# Mutations in an antibody Fv directed at a DUF2922 protein

The target was a DUF2922 domain-containing protein from Bacilli bacterium.

Target sequence (residues cited without a prefix): METIKLQLVFETANGGTYSLYVDNPISAIAEAQTEIMDFANAITDNGVITTKNGKLVALKGVNIISRTVTPVEME

Starting Fv (heavy chain H: and light chain L:, each numbered sequentially): VH: QVQLVESGGGLVKPGGSLRLSCAASGFTFSDAYMSWVRQAPGKGLEWVGRIKDKANGYTTDYAAPVKGRFTFSRDDSKNTLYLQMSSLKTEDTALYYCTTFSIQVDSDGGEYAYWGQGTLVTVSS VL: DIQMTQSPSSLSASVGDRVTITCRASQSISFFLNWYQQKPGKAPKFLIYAASNLGGGVPSRFRGSGSGTDFTLTISSLQPEDFATYYCQQFFKAPWTFGQGTKVEIK

The predicted pose of the binder on its target:
């Protein structure tokens, strides 16, 4: 079974990173790029998430994470 | 252990004033945006407003029903959030919660939004 | 203001049932949605942030999904401790509005 997540990687104010995940991203990732940037900017501008290393200050990266589980047949 | 403890609620007549306090501990209060949320008896949750941290000038946003009547302030040296209420109306009757506006997370992925137990404000003739 | 509408307003279910609660925003809020659980006489408990991210200590039977205007909270196998009222809340644009709540009761 395959699962897909969008990972937004943020810089934190005192060094380090924090990753925010979005499950089941829509197939139109390129068309969603502006929405992703608006979301990331709202997160950083409004200080809505605080970590042990301070607030999120900038979007560092955006990744697609996919995970597949293939059962091994045991006899 | 994070704690948020509200106080200052009570019975007040319409047109009156009341000051609520929220004592915070267990996190870096000065880095947090703080909110008040209220809940009228038997009703749903209503966001009252938010005050930002010092780095963002302690700016505030209020819900429309309370603008001009409620004022948020904070004293970061005492880890305390304040709500000054004036010109109180019967529709302001509610349990008032202090809560972190921001979701507090740590590097291992634990996510927490912290709430106090509330302080009851009753506005009645 | 962004209005949040939950459906249904109440439901009755048995232990072990799959329960689904929906939340609709009056305009797109991207992924800017939280879910809260509140038991009678208690402060709200944080469940899910940014549509789908479980809060610390929240059981895996809870799942959030959706984006834009339509969001869903699912409890895969209802437990006795899940009797509560559930609220969605948008944090896209102040004022941070809540849905009206969905009360989950045991049959």
């Amino acid at each position: 079974m395959e699962t897909i997540k969008l990972q937004l990687v943020f810089e934190t104010a005192n060094g380090g990173t924090y990753s925010l995940y979005v499950d089941n991203p829509i197939s139109a990732i390129a068309e969603a790029q502006t929405e992703i940037m608006d979301f990331a900017n709202a997160i950083t501008d409004n200080g809505v998430i605080t970590t042990k290393n301070g607030k999120l200050v900038a979007l560092k990266g955006v990744n697609i994470i996919s995970r597949t589980v293939t059962p091994v047949e045991m006899e | 252990q994070v704690q948020l403890v509200e106080s200052g609620g009570g019975l007040v007549k319409p047109g009156g004033s009341l000051r609520l306090s929220c004592a915070a501990s267990g996190f870096t209060f000065s880095d947090a945006y703080m909110s008040w949320v209220r809940q009228a008896p038997g009703k749903g949750l209503e966001w009252v407003g938010r005050i930002k941290d010092k780095a963002n000038g302690y700016t505030t946003d209020y819900a429309a029903p309370v603008k001009g009547r409620f004022t948020f302030s904070r004293d970061d040296s005492k880890n305390t959030l304040y709500l000054q209420m004036s010109s109180l109306k019967t529709e302001d009757t509610a349990l008032y919660y202090c809560t972190t506006f921001s979701i507090q997370v740590d590097s291992d992925g634990g996510e927490y939004a912290y709430w106090g137990q509330g302080t009851l404000v009753t506005v009645s003739s | 203001d962004i209005q949040m509408t939950q459906s249904p307003s109440s439901l009755s279910a048995s232990v072990g049932d799959r329960v689904t609660i929906t939340c609709r925003a009056s305009q797109s809020i991207s992924f800017f949605l939280n879910w809260y659980q509140q038991k009678p006489g208690k402060a709200p408990k944080f469940l899910i942030y940014a549509a789908s991210n479980l809060g610390g200590g929240v059981p895996s039977r809870f799942r959030g999904s959706g984006s834009g205007t339509d969001f869903t909270l699912t409890i895969s196998s209802l437990q006795p401790e899940d009797f509560a009222t559930y609220y969605c809340q948008q944090f896209f644009k102040a004022p941070w509005t809540f849905g009206q709540g969905t009360k989950v009761e045991i049959k």

All structures and binding outcomes described here were computed predictions, and none was measured.

Step 1. Tryptophan in place of L:Phe32, with threonine in place of L:Tyr49, appeared to impair predicted binding. L:Phe32, in CDR-L1, had rested against Phe39 and Ala42 on a target helix, while the framework tyrosine had hydrogen-bonded to Tyr18 and touched Leu20. The variant could not be placed reliably, so its contacts offered no explanation. The starting design remained the parent sequence.

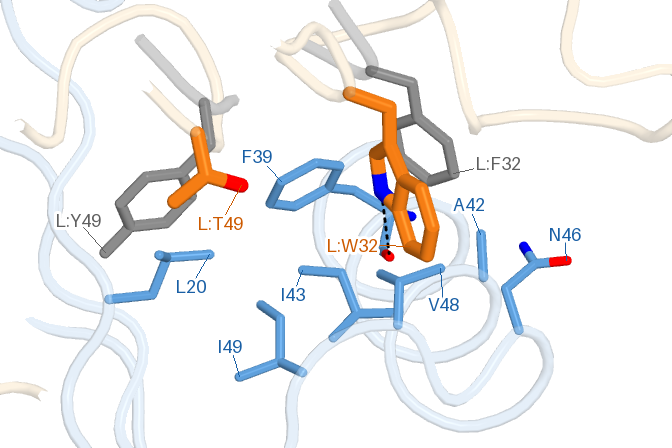
Tryptophan in place of L:Phe32 and threonine in place of L:Tyr49 near Leu20, Phe39 and Ala42, with old side chains gray, new ones orange and target residues blue. These views use one predicted model apiece and draw its polar contacts as dashes; a bond that most other predictions lack is treated as absent in the text.

Step 2. For glycine in place of H:Ser102 and tryptophan in place of H:Ile103, both in CDR-H3, the computed verdict was a greatly improved binder. Position H:103 kept its main-chain hydrogen bonds to Val48 and Thr50, and the indole added packing against Val48 and Ile49. Glycine gave up most contact with Val48 but may have helped the loop accommodate the larger ring. Among other shifts, H:Arg50 gained a hydrogen bond to the Asn46 backbone and H:Asp53 lost its salt bridge to Lys55. Both mutations were carried forward, their separate contributions unknown.

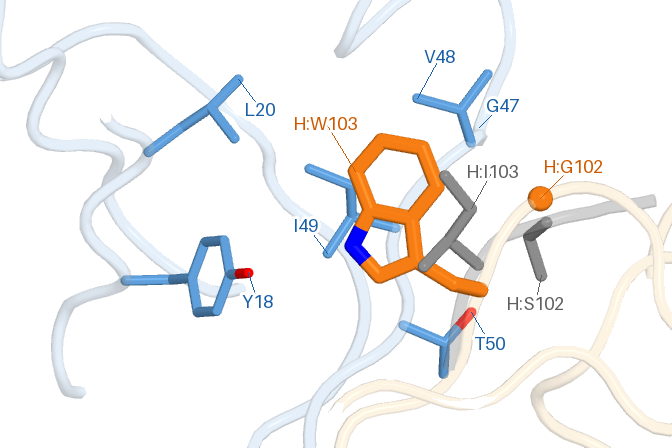
Glycine in place of H:Ser102 and tryptophan in place of H:Ile103, beside Val48, Ile49 and Thr50.

Step 3. Lysine in place of H:Tyr33, with tyrosine in place of L:Phe92, appeared highly detrimental to modelled binding. H:Tyr33, in CDR-H1, had lain against Gly47 and Lys55, and L:Phe92, in CDR-L3, had bonded to Asn46 through its backbone. A lysine near Lys55 might have been repelled, but no dependable complex emerged to support that idea. Neither mutation was kept.

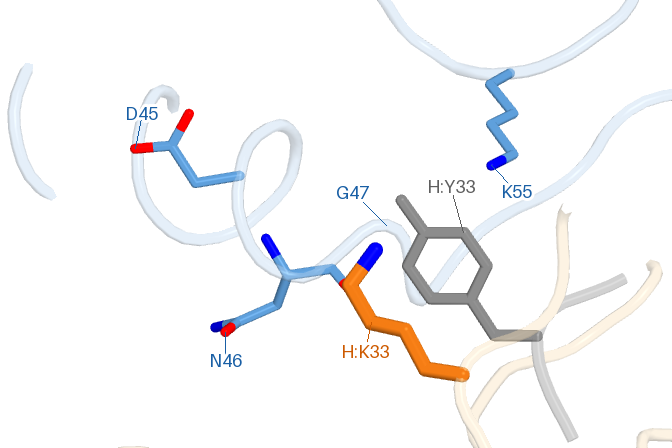
Lysine in place of H:Tyr33, near Asn46, Gly47 and Lys55.

Step 4. With isoleucine in place of H:Asp31, the Fv was predicted to bind more tightly than the parent sequence. The CDR-H1 aspartate had only grazed Thr50 and Lys55, whereas isoleucine settled against Thr50. A branched hydrocarbon probably suited threonine's partly nonpolar surface better than a carboxylate without a salt bridge. Although L:Phe92 lost its hydrogen bond to Asn46, the mutation was retained.

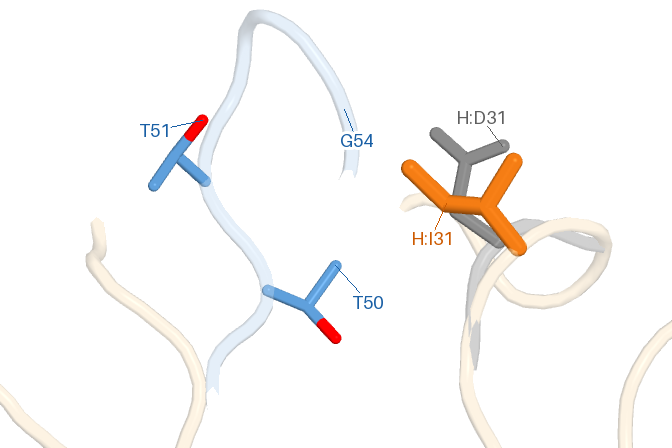
Isoleucine in place of H:Asp31, with Thr50, Thr51 and Gly54.

Step 5. Serine in place of H:Gln104, with isoleucine in place of L:Asn53, appeared to impair predicted binding severely. The glutamine had leaned on Thr50, and the CDR-L2 asparagine had hydrogen-bonded to the Tyr21 backbone. Serine's shorter reach and isoleucine's lack of a polar group were both plausible causes, but the variant's position on the target was uncertain. The parent sequence stood.

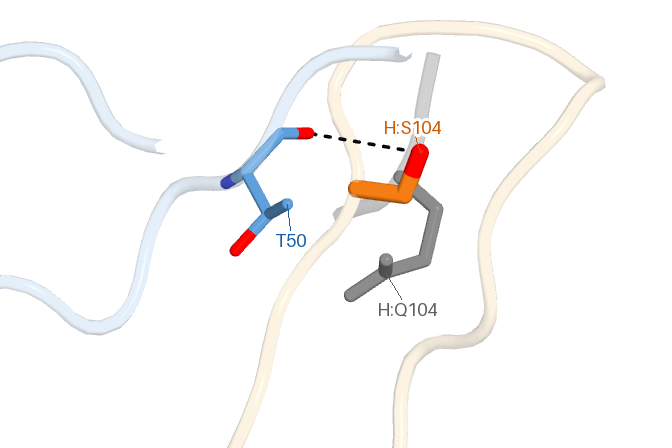
Serine in place of H:Gln104, beside Thr50.

Step 6. For phenylalanine in place of H:Ile31 and isoleucine in place of H:Phe101, the computed verdict was a much poorer binder. The new ring at H:31 lay against Gly54 instead of Thr50, and its backbone bonded to Lys55. The smaller H:Ile101 still reached Val48, but H:Arg50 lost its bond to Asn46. Poorer packing at either mutated site could have been responsible, and the pair was discarded.

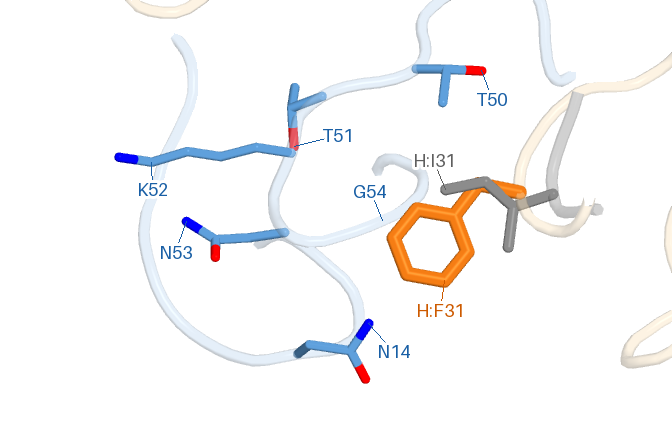
Phenylalanine in place of H:Ile31, near Thr50, Asn53 and Gly54.

Step 7. Valine in place of H:Glu111, with tyrosine in place of L:Phe91, appeared strongly detrimental to modelled binding. The CDR-H3 glutamate had both hydrogen-bonded to Tyr18 and rested on it, while the short, nonpolar valine scarcely reached it. In CDR-L3, tyrosine preserved contact with Val48, but the backbone bond to Asn46 disappeared. Either lost bond might have mattered, and the parent sequence was unchanged.

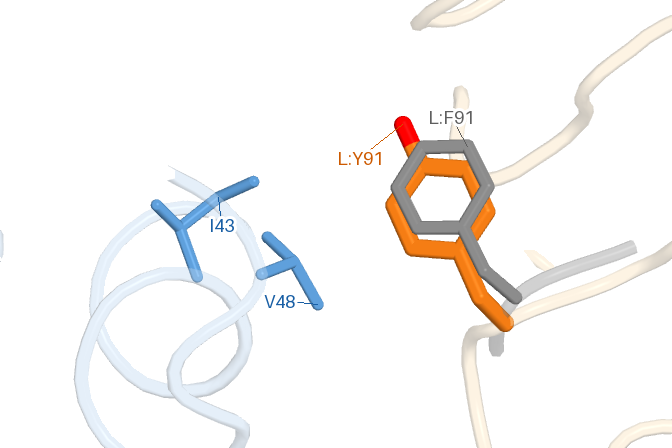
Tyrosine in place of L:Phe91, with Ile43 and Val48.

Step 8. With tyrosines in place of both H:Gly102 and H:Val105, the Fv was expected to bind far less tightly than the parent sequence. Glycine had just brushed Val48, and valine had fitted against Tyr18 and Thr51 while pairing its backbone with Thr50. Two bulky rings may have crowded this close approach, although no trustworthy arrangement was obtained. Both were dropped.

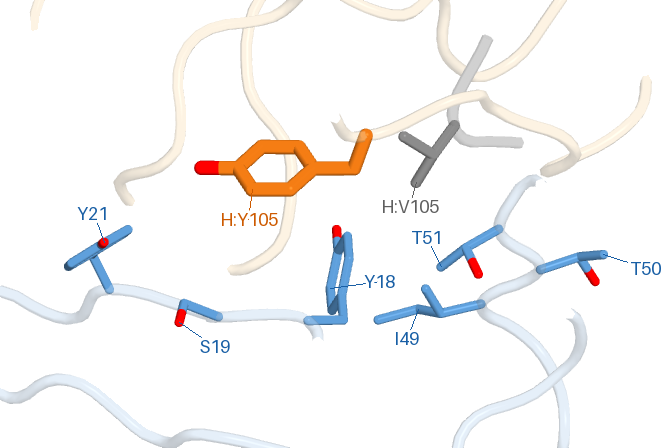
Tyrosine in place of H:Val105, near Tyr18, Thr50 and Thr51.

Step 9. Serine in place of H:Ala32, with alanine in place of L:Phe32, appeared to improve predicted binding. Position H:32 went from marginal contact with Thr50 and Lys55 to no consistent contact. At L:32, the ring had covered Phe39, Ala42 and Ile43, whereas alanine touched only Phe39. However, L:Ser30 gained a hydrogen bond to the Glu35 backbone, L:Ala50 met Leu20, and L:Phe91 met Phe39. Removing the ring perhaps let the light chain seat more closely, though the serine could also have contributed. Both mutations entered the parent sequence.

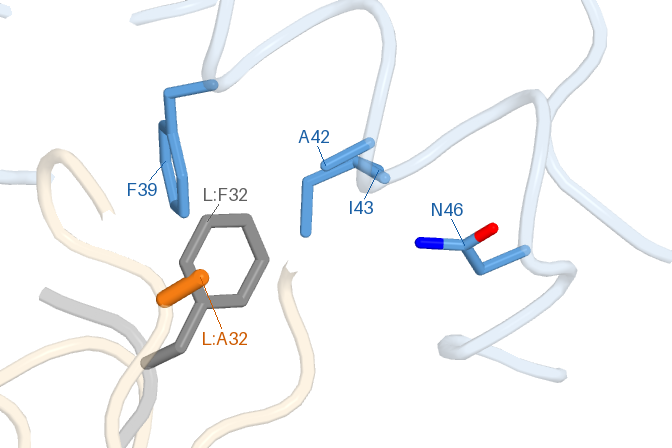
Alanine in place of L:Phe32, facing Phe39, Ala42 and Ile43.

Step 10. For aspartate in place of H:Ile31 and phenylalanine in place of L:Ala32, both reversions, the computed verdict was an impaired binder. Aspartate only skimmed Thr50. The ring recovered Ala42 and Ile43, but L:Ser30 lost its contacts with Phe39 and the Glu35 backbone, and L:Phe31 parted from Asp23. This agreed with steps 4 and 9 without separating the two positions. Neither reversion was kept.

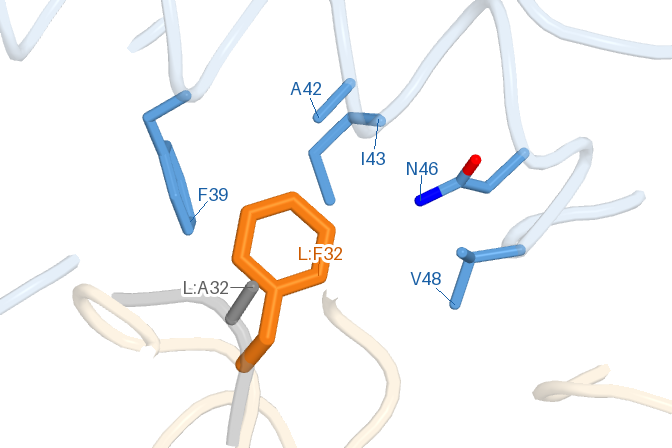
Phenylalanine in place of L:Ala32, facing Phe39, Ala42 and Ile43.

Step 11. Arginine in place of H:Trp103, with threonine in place of L:Phe31, appeared very damaging to modelled binding. The tryptophan had covered Val48 and Ile49, and the CDR-L1 phenylalanine had nestled among Val22, Asp23, Pro25 and Phe39. Polar replacements presumably suited these largely hydrophobic patches poorly, but the new contacts could not be established. The parent sequence was retained.

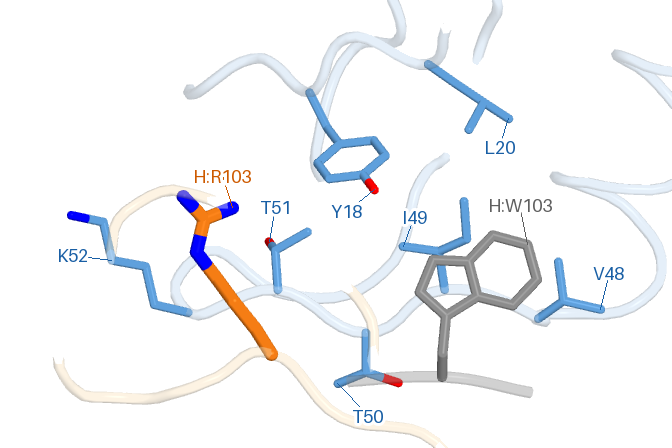
Arginine in place of H:Trp103 near Val48, Ile49 and Thr50, with the variant superimposed on the earlier design's pose.

Step 12. With leucine in place of H:Tyr33, the Fv was predicted to bind less tightly than the parent sequence. Leucine touched Gly47 and Lys55 just as tyrosine had, so the local contacts did not explain the decline. Elsewhere, the H:Ile31 backbone gained a bond to Lys55 and L:Phe31 lost contact with Asp23. Tyrosine stayed.

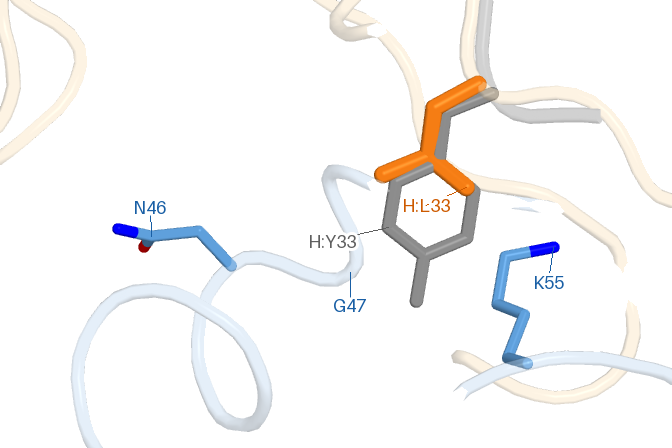
Leucine in place of H:Tyr33, with Asn46, Gly47 and Lys55.

Step 13. Histidine in place of L:Phe31 appeared to have essentially no effect on predicted binding. The imidazole still lay against Val22 and Phe39, and it hydrogen-bonded to the Asp23 backbone. That bond may have offset the loss of packing against Pro25 and of the bond from L:Ser30 to Glu35. The parent sequence kept phenylalanine.

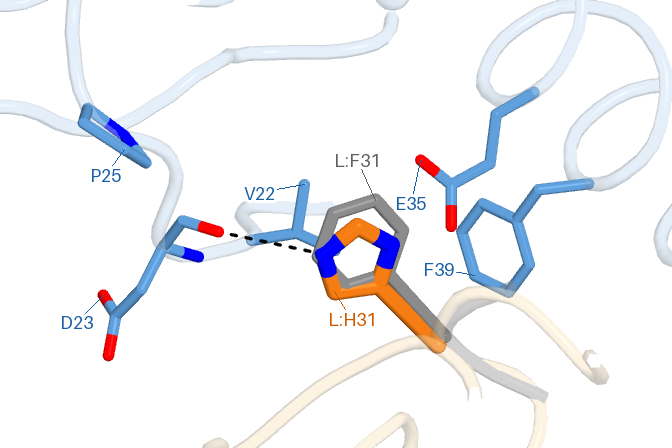
Histidine in place of L:Phe31, among Val22, Asp23, Pro25 and Phe39.

Step 14. For tyrosine in place of L:Phe91, now alone, the computed verdict was a roughly equivalent binder. Packing against Val48 and the backbone bond to Asn46 survived, while contacts with Phe39 and Ile43 did not. This tolerance pointed to the loss of H:Glu111 as the likelier cause in step 7, although the parent sequence had changed since then. The mutation was not adopted.

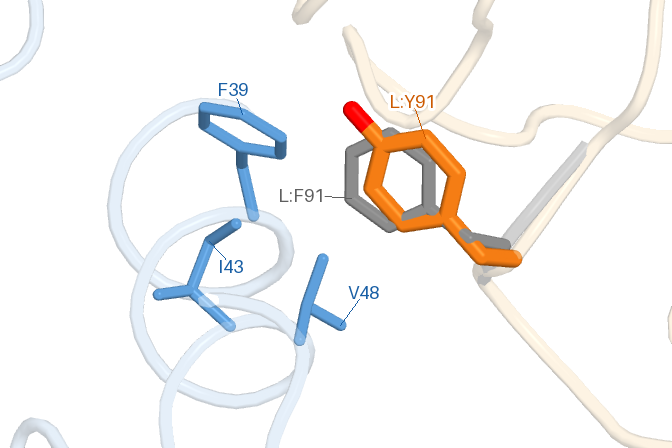
Tyrosine in place of L:Phe91, near Phe39, Ile43 and Val48.

Step 15. Glutamine in place of H:Tyr33, with methionine in place of L:Ala50, appeared largely inconsequential for modelled binding. Glutamine exchanged packing against Gly47 and Lys55 for hydrogen bonds to the Asn46 and Gly47 backbone. In CDR-L2, methionine reached Phe39, whereas alanine had touched Leu20. H:Lys52 and H:Asp53 gained hydrogen bonds as H:Trp103 lost its main-chain pairing, suggesting that gains and losses cancelled. The parent sequence again stood.

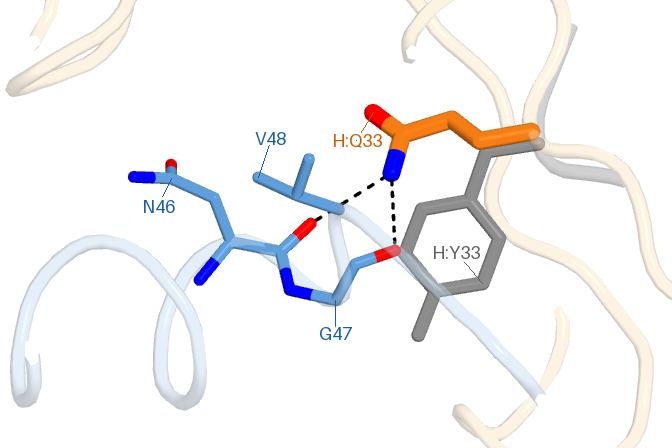
Glutamine in place of H:Tyr33 near Asn46, Gly47 and Val48, with the old binder superimposed on the new pose.

The best design was that of step 9, predicted to bind far better than the starting Fv. It carried H:Ile31, H:Ser32, H:Gly102, H:Trp103 and L:Ala32, and its interface was modelled with confidence.

Final sequence: VH: QVQLVESGGGLVKPGGSLRLSCAASGFTFSISYMSWVRQAPGKGLEWVGRIKDKANGYTTDYAAPVKGRFTFSRDDSKNTLYLQMSSLKTEDTALYYCTTFGWQVDSDGGEYAYWGQGTLVTVSS VL: DIQMTQSPSSLSASVGDRVTITCRASQSISFALNWYQQKPGKAPKFLIYAASNLGGGVPSRFRGSGSGTDFTLTISSLQPEDFATYYCQQFFKAPWTFGQGTKVEIK

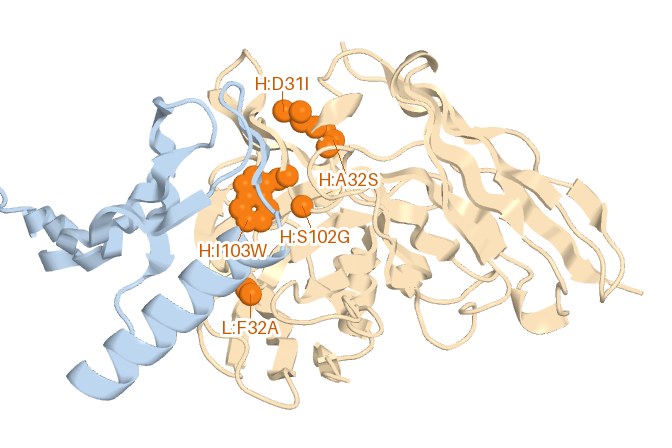
The whole final complex, with the target pale blue, the binder pale orange and side chains that differ from the start as orange spheres.

Overall, the predictions favored a CDR-H3 that paired its backbone with Val48 and Thr50 and covered the surrounding surface. That loop combined glycine at H:102 with tryptophan at H:103, a compact valine at H:105 and a hydrogen-bonding partner for Tyr18 at H:111. Nearby, isoleucine was preferred to aspartate at H:31, and tyrosine to leucine at H:33. On the light chain, they favored a small residue at L:32, with aromatic rings at L:31 and L:91 that could tolerate some polarity. They disfavored bulk at L:32, H:102 and H:105, loss of the rings at H:103 and L:31, and nonpolar replacements at H:111 and L:53, though each of these cautions rested on paired mutations.